Designing an antibody against a bacterial phospholipase A2

An arginine beside a pair of leucines marks this mostly helical site on prokaryotic phospholipase A2 from Streptomycetaceae, placing a positive charge next to a hydrophobic patch. All structures here are modelled, and their effects on binding are predicted rather than measured.

Target: MTRVRTALPALAVAVAAALGPGAAPVSAETPLQRADRLMTMGYAEFARQPHAAPFDWETDGCTGLDVARQATFRQACVQHDFGYGNYGPSSTLRLDPTDTRRAWIDKRFYQEMRQICTDQHGSDGQCMADAETIYGGVRLLGGLRW

Starting antibody Fv: VH: EVQLVESGGGLVQPKGSLKLSCAASGFTFEDDIMNWVRQAPGKGLEWVARIFTPEVRYVTYYADSVKDRFTISRDDSQSMLYLQMNNLKTEDTAMYYCVRNAGDYWGQGTSVTVSS VL: DIQMTQSPASLSASVGETVTITCRASGNIKKVLAWFQQKQGKSPQLLVYNTNKLADGVPSRFSGSGSGTQYSLKINSLQPEDFGSYYCQHVSIFYTTFGGGTKLEIK

Backbone model:
């Protein structure tokens, strides 16, 4: 069975932009600007975002992690997959397919994993060590799936 | 264009010391994990040492065969990787390669011969 | 640490033949396995990563497969430029391990 990537049916929204009374001119964000905003959110806020076009929201968690570490860091993994799936040279949008951007995406991932440890695990030393190990693995091997 | 250029190899007597260098260009050196890999004449590839990036405090790992004798280090401001080799043995005779990450780029190698 | 056992150590084949080189890992490496080619007097070059992904510029006559502890590199329709040595590689955070190598010689 070929994996089917399904864009959110964003085009089904027939409501014109709300240009009603009191609408100030709103700077339209480019897709890159919107992606950057999504990537700089905390992992929990990112998880609450609607899956809007034109982005690819496909994710399989942190490919290569064991099940326990995937469960702990799943929300950071989903955000990281968004980075690779929209910025990278293998993505449809190719928002910024550079080594510099990949490094930035990986650093954001590390930051969010550490934040999960602080928020959900009392800054547990094992949680922090796991985040460091996962970050190192992504830097070592992640370019191969970018 | 990514380039990795090793230097500092040569002939050295057993128990001697030698320091290898690798000059990197064409990429943001501080973002990448760096390794040394060696190959004895007519033999296979052997990983020697690894050094991580500043985000993880330059953590290092070594093959058991070189642990406590070799020290890997890096100077990110000059885009240089180093291998300090002490107490050299004849079995350290090899071509030494500078290798990025999991092996996406390799230098040309520098030859080290340990012989009396 | 994971050990890689590569076979055969040497292999003679003619242009146009198909050959297979194998690596066995001492434990499950979850498809984190690469293949490198080294031509005489040159540095190794990446051919295949993550078991079955071809590196850029590698001809489609190369293919990798495997899972768990058993992995293979297949070279269809050998060309003169394919002769040389081949190494499998497993990478973890703490170390890299290479197979012992396979020297592929022209018959």
């Amino acid at each position: 069975m070929t994996r089917v990537r399904t864009a959110l049916p964003a085009l089904a929204v027939a409501v014109a932009a709300a240009l009603g009374p009191g609408a100030a001119p709103v700077s339209a964000e480019t897709p890159l600007q919107r992606a950057d905003r999504l990537m700089t959110m905390g992992y929990a806020e990112f998880a609450r975002q609607p899956h809007a076009a034109p982005f690819d929201w496909e994710t399989d968690g942190c490919t290569g992690l064991d099940v326990a570490r995937q469960a702990t860091f799943r929300q950071a993994c989903v955000q990281h997959d968004f980075g690779y799936g929209n910025y990278g040279p293998s993505s449809t949008l190719r928002l910024d397919p550079t080594d510099t951007r990949r490094a930035w995406i990986d650093k954001r991932f590390y930051q969010e994993m550490r934040q999960i440890c602080t928020d959900q695990h009392g800054s547990d030393g094992q949680c922090m060590a796991d985040a460091e190990t996962i970050y190192g693995g992504v830097r070592l091997l992640g370019g191969l799936r970018w | 264009e990514v380039q990795l250029v090793e230097s500092g190899g040569g002939l050295v007597q057993p128990k001697g010391s030698l320091k290898l260098s690798c000059a990197a260009s064409g990429f943001t050196f501080e973002d990448d994990i760096m390794n040394w890999v060696r190959q004895a004449p007519g033999k296979g590839l052997e990983w020697v040492a690894r050094i991580f990036t500043p985000e993880v405090r330059y953590v290092t790992y070594y093959a058991d065969s070189v642990k406590d004798r070799f020290t890997i280090s890096r100077d990110d401001s000059q885009s240089m990787l180093y291998l300090q080799m002490n107490n050299l043995k004849t079995e350290d005779t090899a071509m030494y390669y500078c290798v990025r990450n999991a092996g996406d780029y390799w230098g040309q190698g520098t030859s080290v011969t340990v012989s009396s | 640490d994971i050990q890689m056992t590569q076979s055969p150590a040497s292999l003679s084949a003619s242009v146009g033949e198909t050959v297979t080189i194998t690596c066995r890992a001492s434990g499950n490496i979850k498809k984190v396995l690469a293949w490198f080619q080294q031509k005489q007097g040159k540095s190794p070059q990446l051919l295949v990563y993550n078991t079955n992904k071809l590196a850029d510029g590698v001809p489609s006559r190369f293919s990798g497969s495997g899972s768990g502890t058993q992995y293979s590199l297949k070279i269809n329709s050998l060309q003169p430029e394919d002769f040389g040595s081949y190494y499998c590689q497993h990478v973890s955070i703490f170390y890299t391990t290479f197979g012992g190598g396979t020297k592929l010689e022209i018959k």

Binder residues are labelled HC (heavy chain) or LC (light chain) and numbered sequentially along each chain. Unlabelled residues, such as that arginine, R139, and its neighbours L140 and L141, belong to the target. Each step modifies the reference, the best design so far, and is compared with it.

Step 1. HC R50 rests against L140, HC N101 grazes R139 and L140, and LC S92 grazes L140. What happens with HC R50M, HC N101T and LC S92G?

Result: The variant is expected to be a weaker binder. It docks differently, and HC M50 finds no lasting contact. Losing the long arginine may loosen the hold on L140, though any of the replacements could contribute.

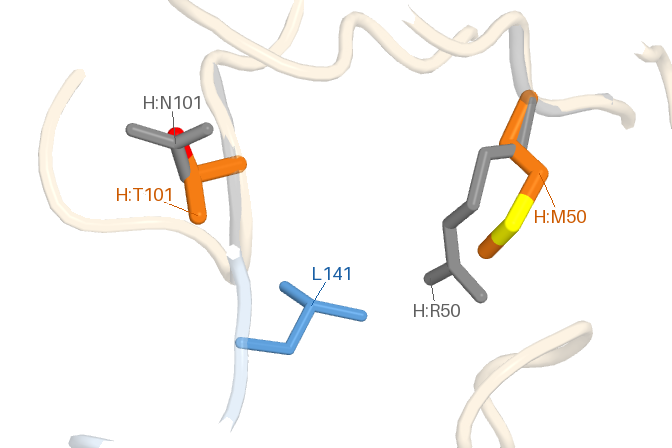
HC N101T and HC R50M are shown with L141, the old binder overlaid on the new pose, with old side chains gray, new ones orange and target residues blue. In every panel, a dashed line is a polar contact in that particular model; the text counts only contacts that most of the models share.

Step 2. HC I33 lies against R139 and L140, HC R50 meets L140, and LC Y49 touches L144 and hydrogen-bonds to its backbone. How do HC I33W, HC R50N and LC Y49M fare?

Result: A much weaker binder is expected, and no reliable pose emerges. Tryptophan may be too bulky here, and methionine lacks tyrosine's hydrogen-bonding hydroxyl.

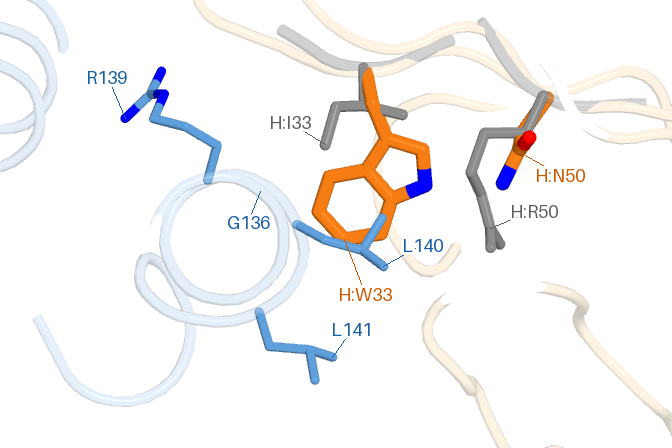
HC I33W and HC R50N are overlaid on the reference pose beside R139, L140 and L141.

Step 3. HC D31 touches A103, forms a salt bridge with K107 and makes a backbone hydrogen bond to R139. What if HC D31N joins HC I33L and HC R50N, which replace two partners of L140?

Result: This design is expected to be a much weaker binder. In a different pose, HC N31 only brushes L140, HC L33 moves to L141 and HC N50 disengages. The lost charges and altered branching may together dislodge the heavy chain.

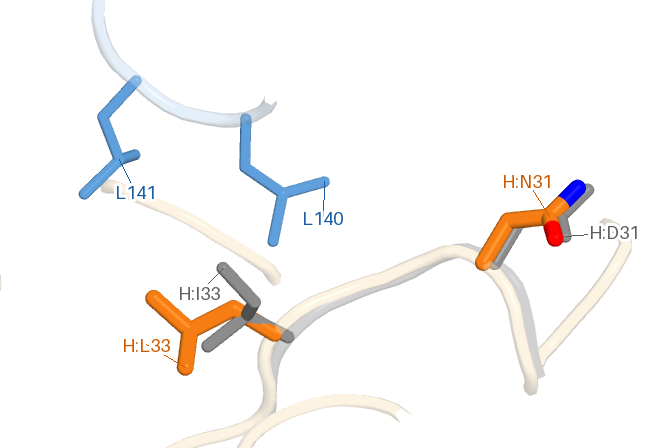
HC I33L and HC D31N appear with L140 and L141 in the new pose.

Step 4. HC R57 forms a salt bridge with E132, HC I33 covers R139 and L140, and LC Y49 holds L144. What follows from HC I33M, HC R57V and LC Y49T?

Result: Expect a much weaker binder. The antibody sits differently, with HC M33 on L141, HC V57 free and LC T49 scarcely reaching L144. Anchors at both ends of the site are probably missed.

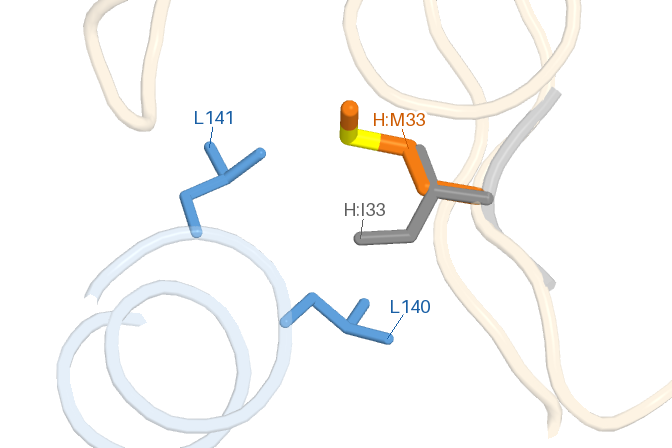
HC I33M appears with L140 and L141 in the new pose.

Step 5. HC D31 pairs with K107, HC T53 brushes Y135, and HC V56 meets E132 and Y135. What do the larger side chains of HC D31E, HC T53W and HC V56F do?

Result: They are expected to make a weaker binder. HC W53 lies against Y135 and R139, and HC F56 against E132 and G136, but HC E31 loses the salt bridge. The added packing may not repay that loss.

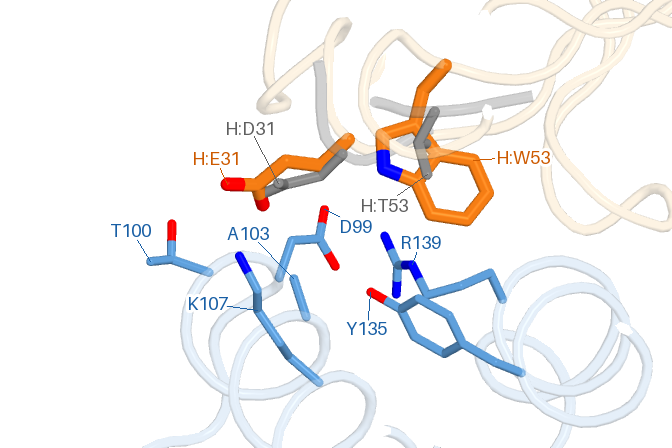
HC D31E and HC T53W are shown with A103, K107, Y135 and R139.

Step 6. HC F52 covers G136, HC E55 pairs with K107, HC N101 grazes R139 and L140, and LC I93 covers G136 and G137. What about HC F52H, HC E55K, HC N101Y and LC I93F?

Result: The combination is expected to be a much weaker binder, with no dependable pose. The new lysine may repel K107, and the added rings may crowd the helix.

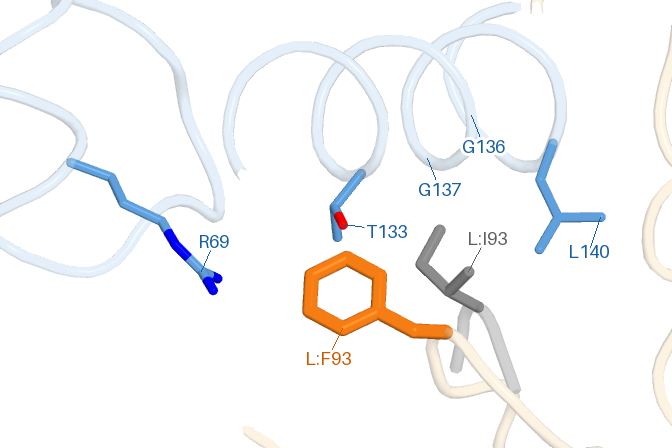
LC I93F is overlaid on the reference pose near T133, G136 and G137.

Step 7. HC R50 meets L140, while HC T53, HC R100 and LC S92 lightly touch Y135, D99 and L140, respectively. Where do HC R50I, HC T53A, HC R100Y and LC S92V lead?

Result: A much weaker binder is expected. The pose is too uncertain for contacts to explain why.

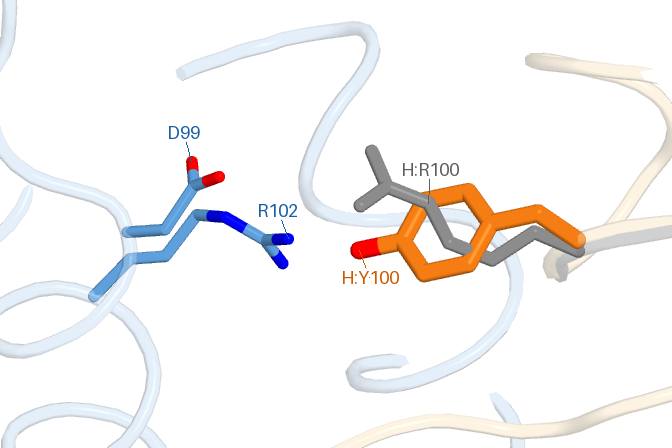
HC R100Y is overlaid on the reference pose near D99 and R102.

Step 8. HC R50 and, faintly, LC S92 touch L140, while HC R100 skims D99. How does the site respond to HC R50W, HC R100K and LC S92N?

Result: The variant is expected to be a weaker binder. HC W50 still meets L140 and HC K100 gains a salt bridge with D99, so the contacts leave the decline unexplained.

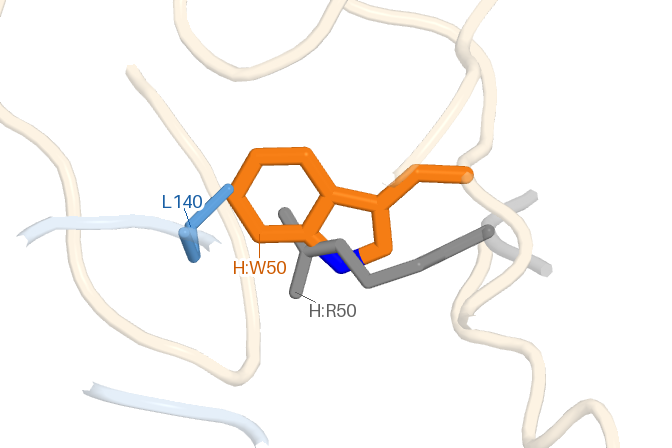
HC R50W is shown with L140.

Step 9. HC D32 forms a salt bridge with R139, HC I33 lies against R139 and L140, and HC N101 grazes both. What comes of HC D32Q, HC I33V and HC N101A?

Result: This design is expected to be a stronger binder and becomes the reference. The salt bridge goes, but HC V33 keeps both contacts, HC F52 gains L140 and LC I93 gains T133. Trimming side chains may let neighbouring loops settle against the helix.

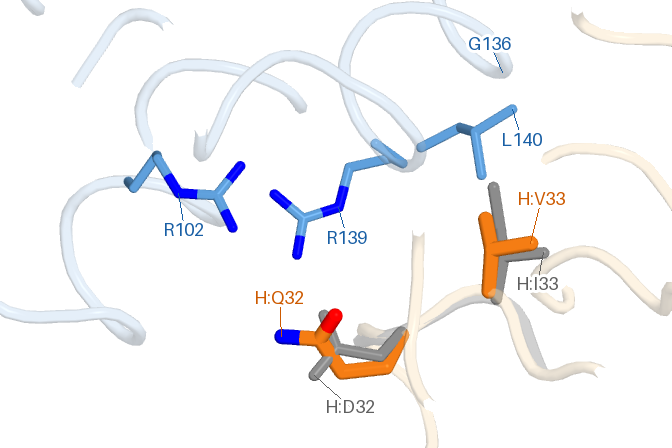
HC I33V and HC D32Q are shown with R102, R139 and L140.

Step 10. HC V33 and HC R50 share L140, and HC R100 now pairs with D99. What happens with HC V33Y, HC R50Y and HC R100K?

Result: Expect a much weaker binder. The antibody docks differently, with both tyrosines reaching L141 and HC K100 detached. The rings probably need more room than the reference pose allows.

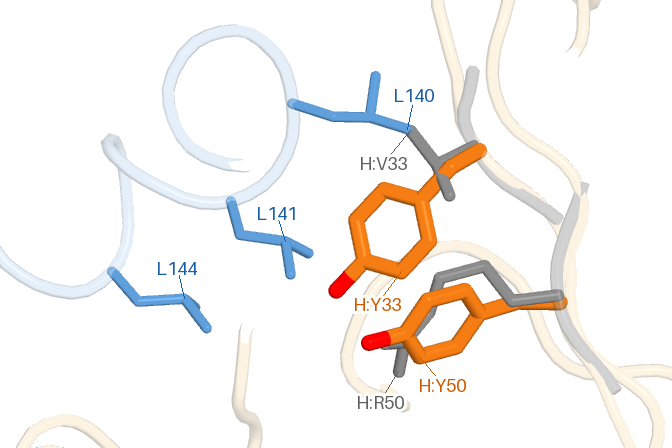
HC V33Y and HC R50Y appear with L140, L141 and L144 in the new pose.

Step 11. HC Q32 skims R102 and R139, HC R57 pairs with E132, and LC V91 meets L140 and L141. How do HC Q32D, HC R57Q and LC V91H fare?

Result: Together they are expected to give a much weaker binder. The R139 salt bridge returns, but the E132 bridge disappears, and LC H91 and HC F52 lose L140. Polar histidine may suit the leucine patch poorly.

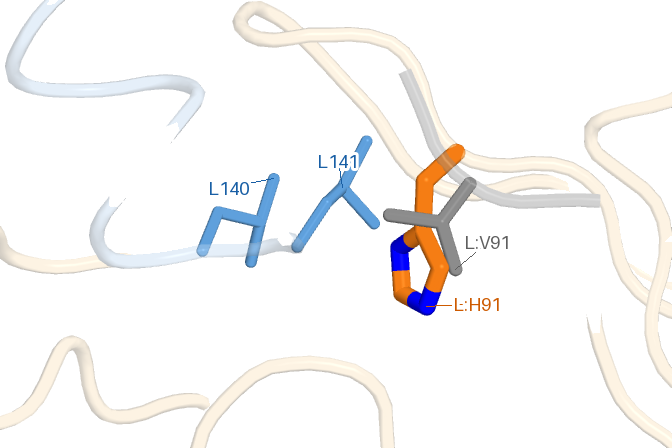
LC V91H is shown with L140 and L141.

Step 12. HC V56 touches E132 and Y135, HC A101 grazes L140, LC Y49 meets L144, and LC I93 covers T133 and G137. What about HC V56F, HC A101T, LC Y49T and LC I93W?

Result: A much weaker binder is expected. The pose shifts, adding light-chain contacts at L144 and R145, while HC D31 loses A103 and K107 and HC V33 loses R139. The larger rings may lever that heavy-chain loop away.

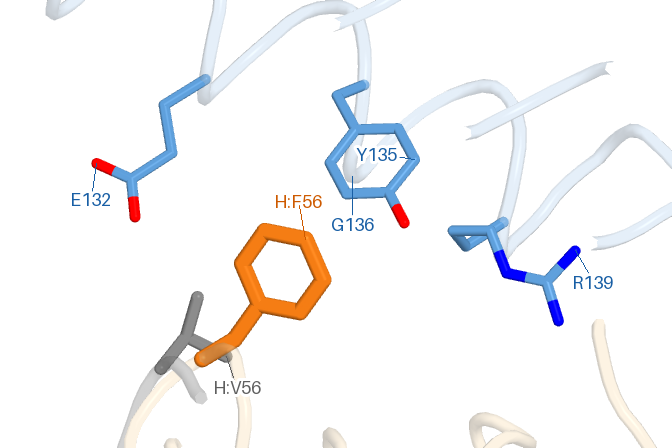
HC V56F appears with E132, Y135 and G136 in the new pose.

Step 13. HC T28 skims T100, HC D31 holds A103, K107 and R139, HC V56 meets E132 and Y135, and LC A55 has no stable partner. What do HC T28I, HC D31Y, HC V56L and LC A55Y do?

Result: The variant is expected to be a stronger binder, and all four replacements carry forward. HC Y31 gives up K107 but spreads over D99, T100 and A103, keeping its backbone bond. HC L56 meets Y135 and R139, and LC Y55 reaches L144. Broad aromatic contacts at the edges plausibly outweigh some lost central packing.

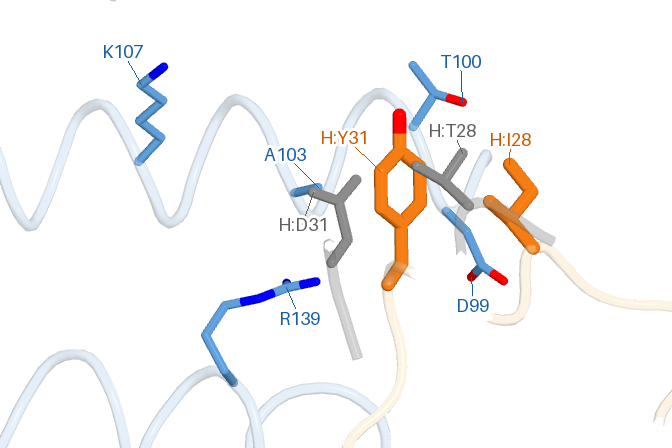
HC D31Y and HC T28I are shown with D99, T100, A103 and K107.

Step 14. HC Q32 now brushes D99 and R102, HC P54 has no lasting contact, and LC S92 grazes L140. What follows from HC Q32Y, HC P54I and LC S92V?

Result: A stronger binder is expected, and it becomes the reference. HC Y32 rests on D99 and hydrogen-bonds to D99 and R102, while the other two positions gain no contacts. HC V33 also regains R139. Tyrosine's reach and hydroxyl may suit this polar patch, though its effect is not isolated.

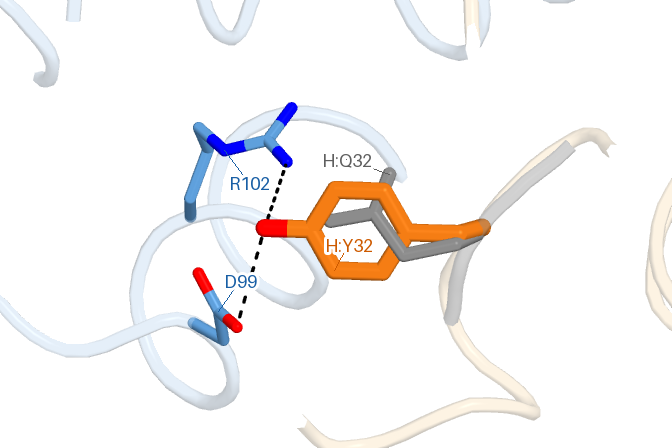
HC Q32Y is shown with D99 and R102.

Step 15. HC Y31 covers D99, T100 and A103, HC F52 meets G136, LC K30 skims G64 and D66, and LC I93 touches T133 and G136. Where do HC Y31D, HC F52M, LC K30G and LC I93L lead?

Result: This design is expected to be a weaker binder. HC M52 and LC L93 keep the same partners, LC G30 disengages, and HC D31 trades D99 and T100 for the K107 salt bridge. As in step 13, the ring seems worth more than the charge pair.

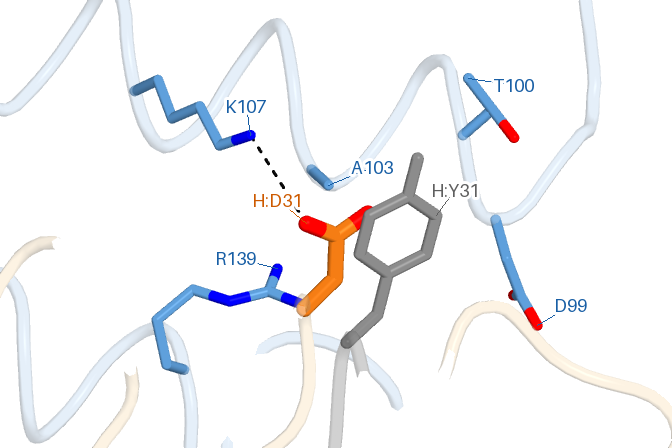
HC Y31D is shown with D99, T100, A103 and K107.

The best design comes from step 14 and combines the replacements of steps 9, 13 and 14. It is expected to be a much stronger binder than the start, and its interface is confidently modelled.

Final design: VH: EVQLVESGGGLVQPKGSLKLSCAASGFIFEYYVMNWVRQAPGKGLEWVARIFTIELRYVTYYADSVKDRFTISRDDSQSMLYLQMNNLKTEDTAMYYCVRAAGDYWGQGTSVTVSS VL: DIQMTQSPASLSASVGETVTITCRASGNIKKVLAWFQQKQGKSPQLLVYNTNKLYDGVPSRFSGSGSGTQYSLKINSLQPEDFGSYYCQHVVIFYTTFGGGTKLEIK

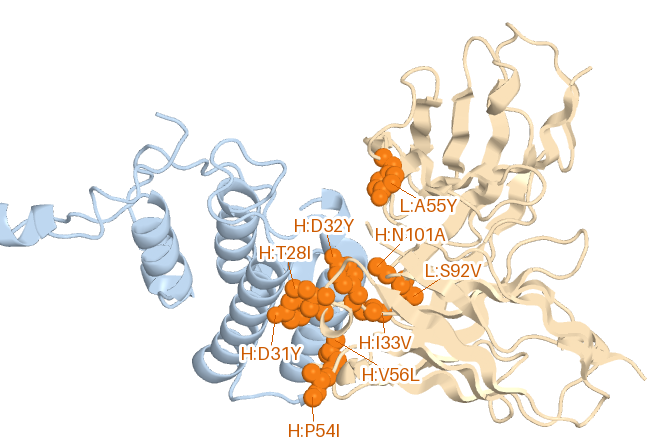
The final complex shows the target in pale blue and the binder in pale orange, with side chains that differ from the start as orange spheres.

What does this target want? Because replacements come in groups, preferences at single positions remain inferences. At the centre, the predictions favor compact, branched hydrophobic side chains: HC V33 on R139 and L140, LC V91 on L140 and L141, and LC I93 on T133 and G136. HC F52 also covers G136, while HC E55 and HC L56 meet Y135. At the edges they favor tyrosines, with HC Y31 and HC Y32 on the helix around D99, and LC Y49 and LC Y55 on L144.

The predictions also favor keeping HC R50 against L140 and HC R57 paired with E132. They disfavor long or bulky side chains at HC 33, and rings at HC 56 or LC 93. Above all, they favor adding edge contacts while preserving the pose, since every design that moves it is expected to be a weaker binder.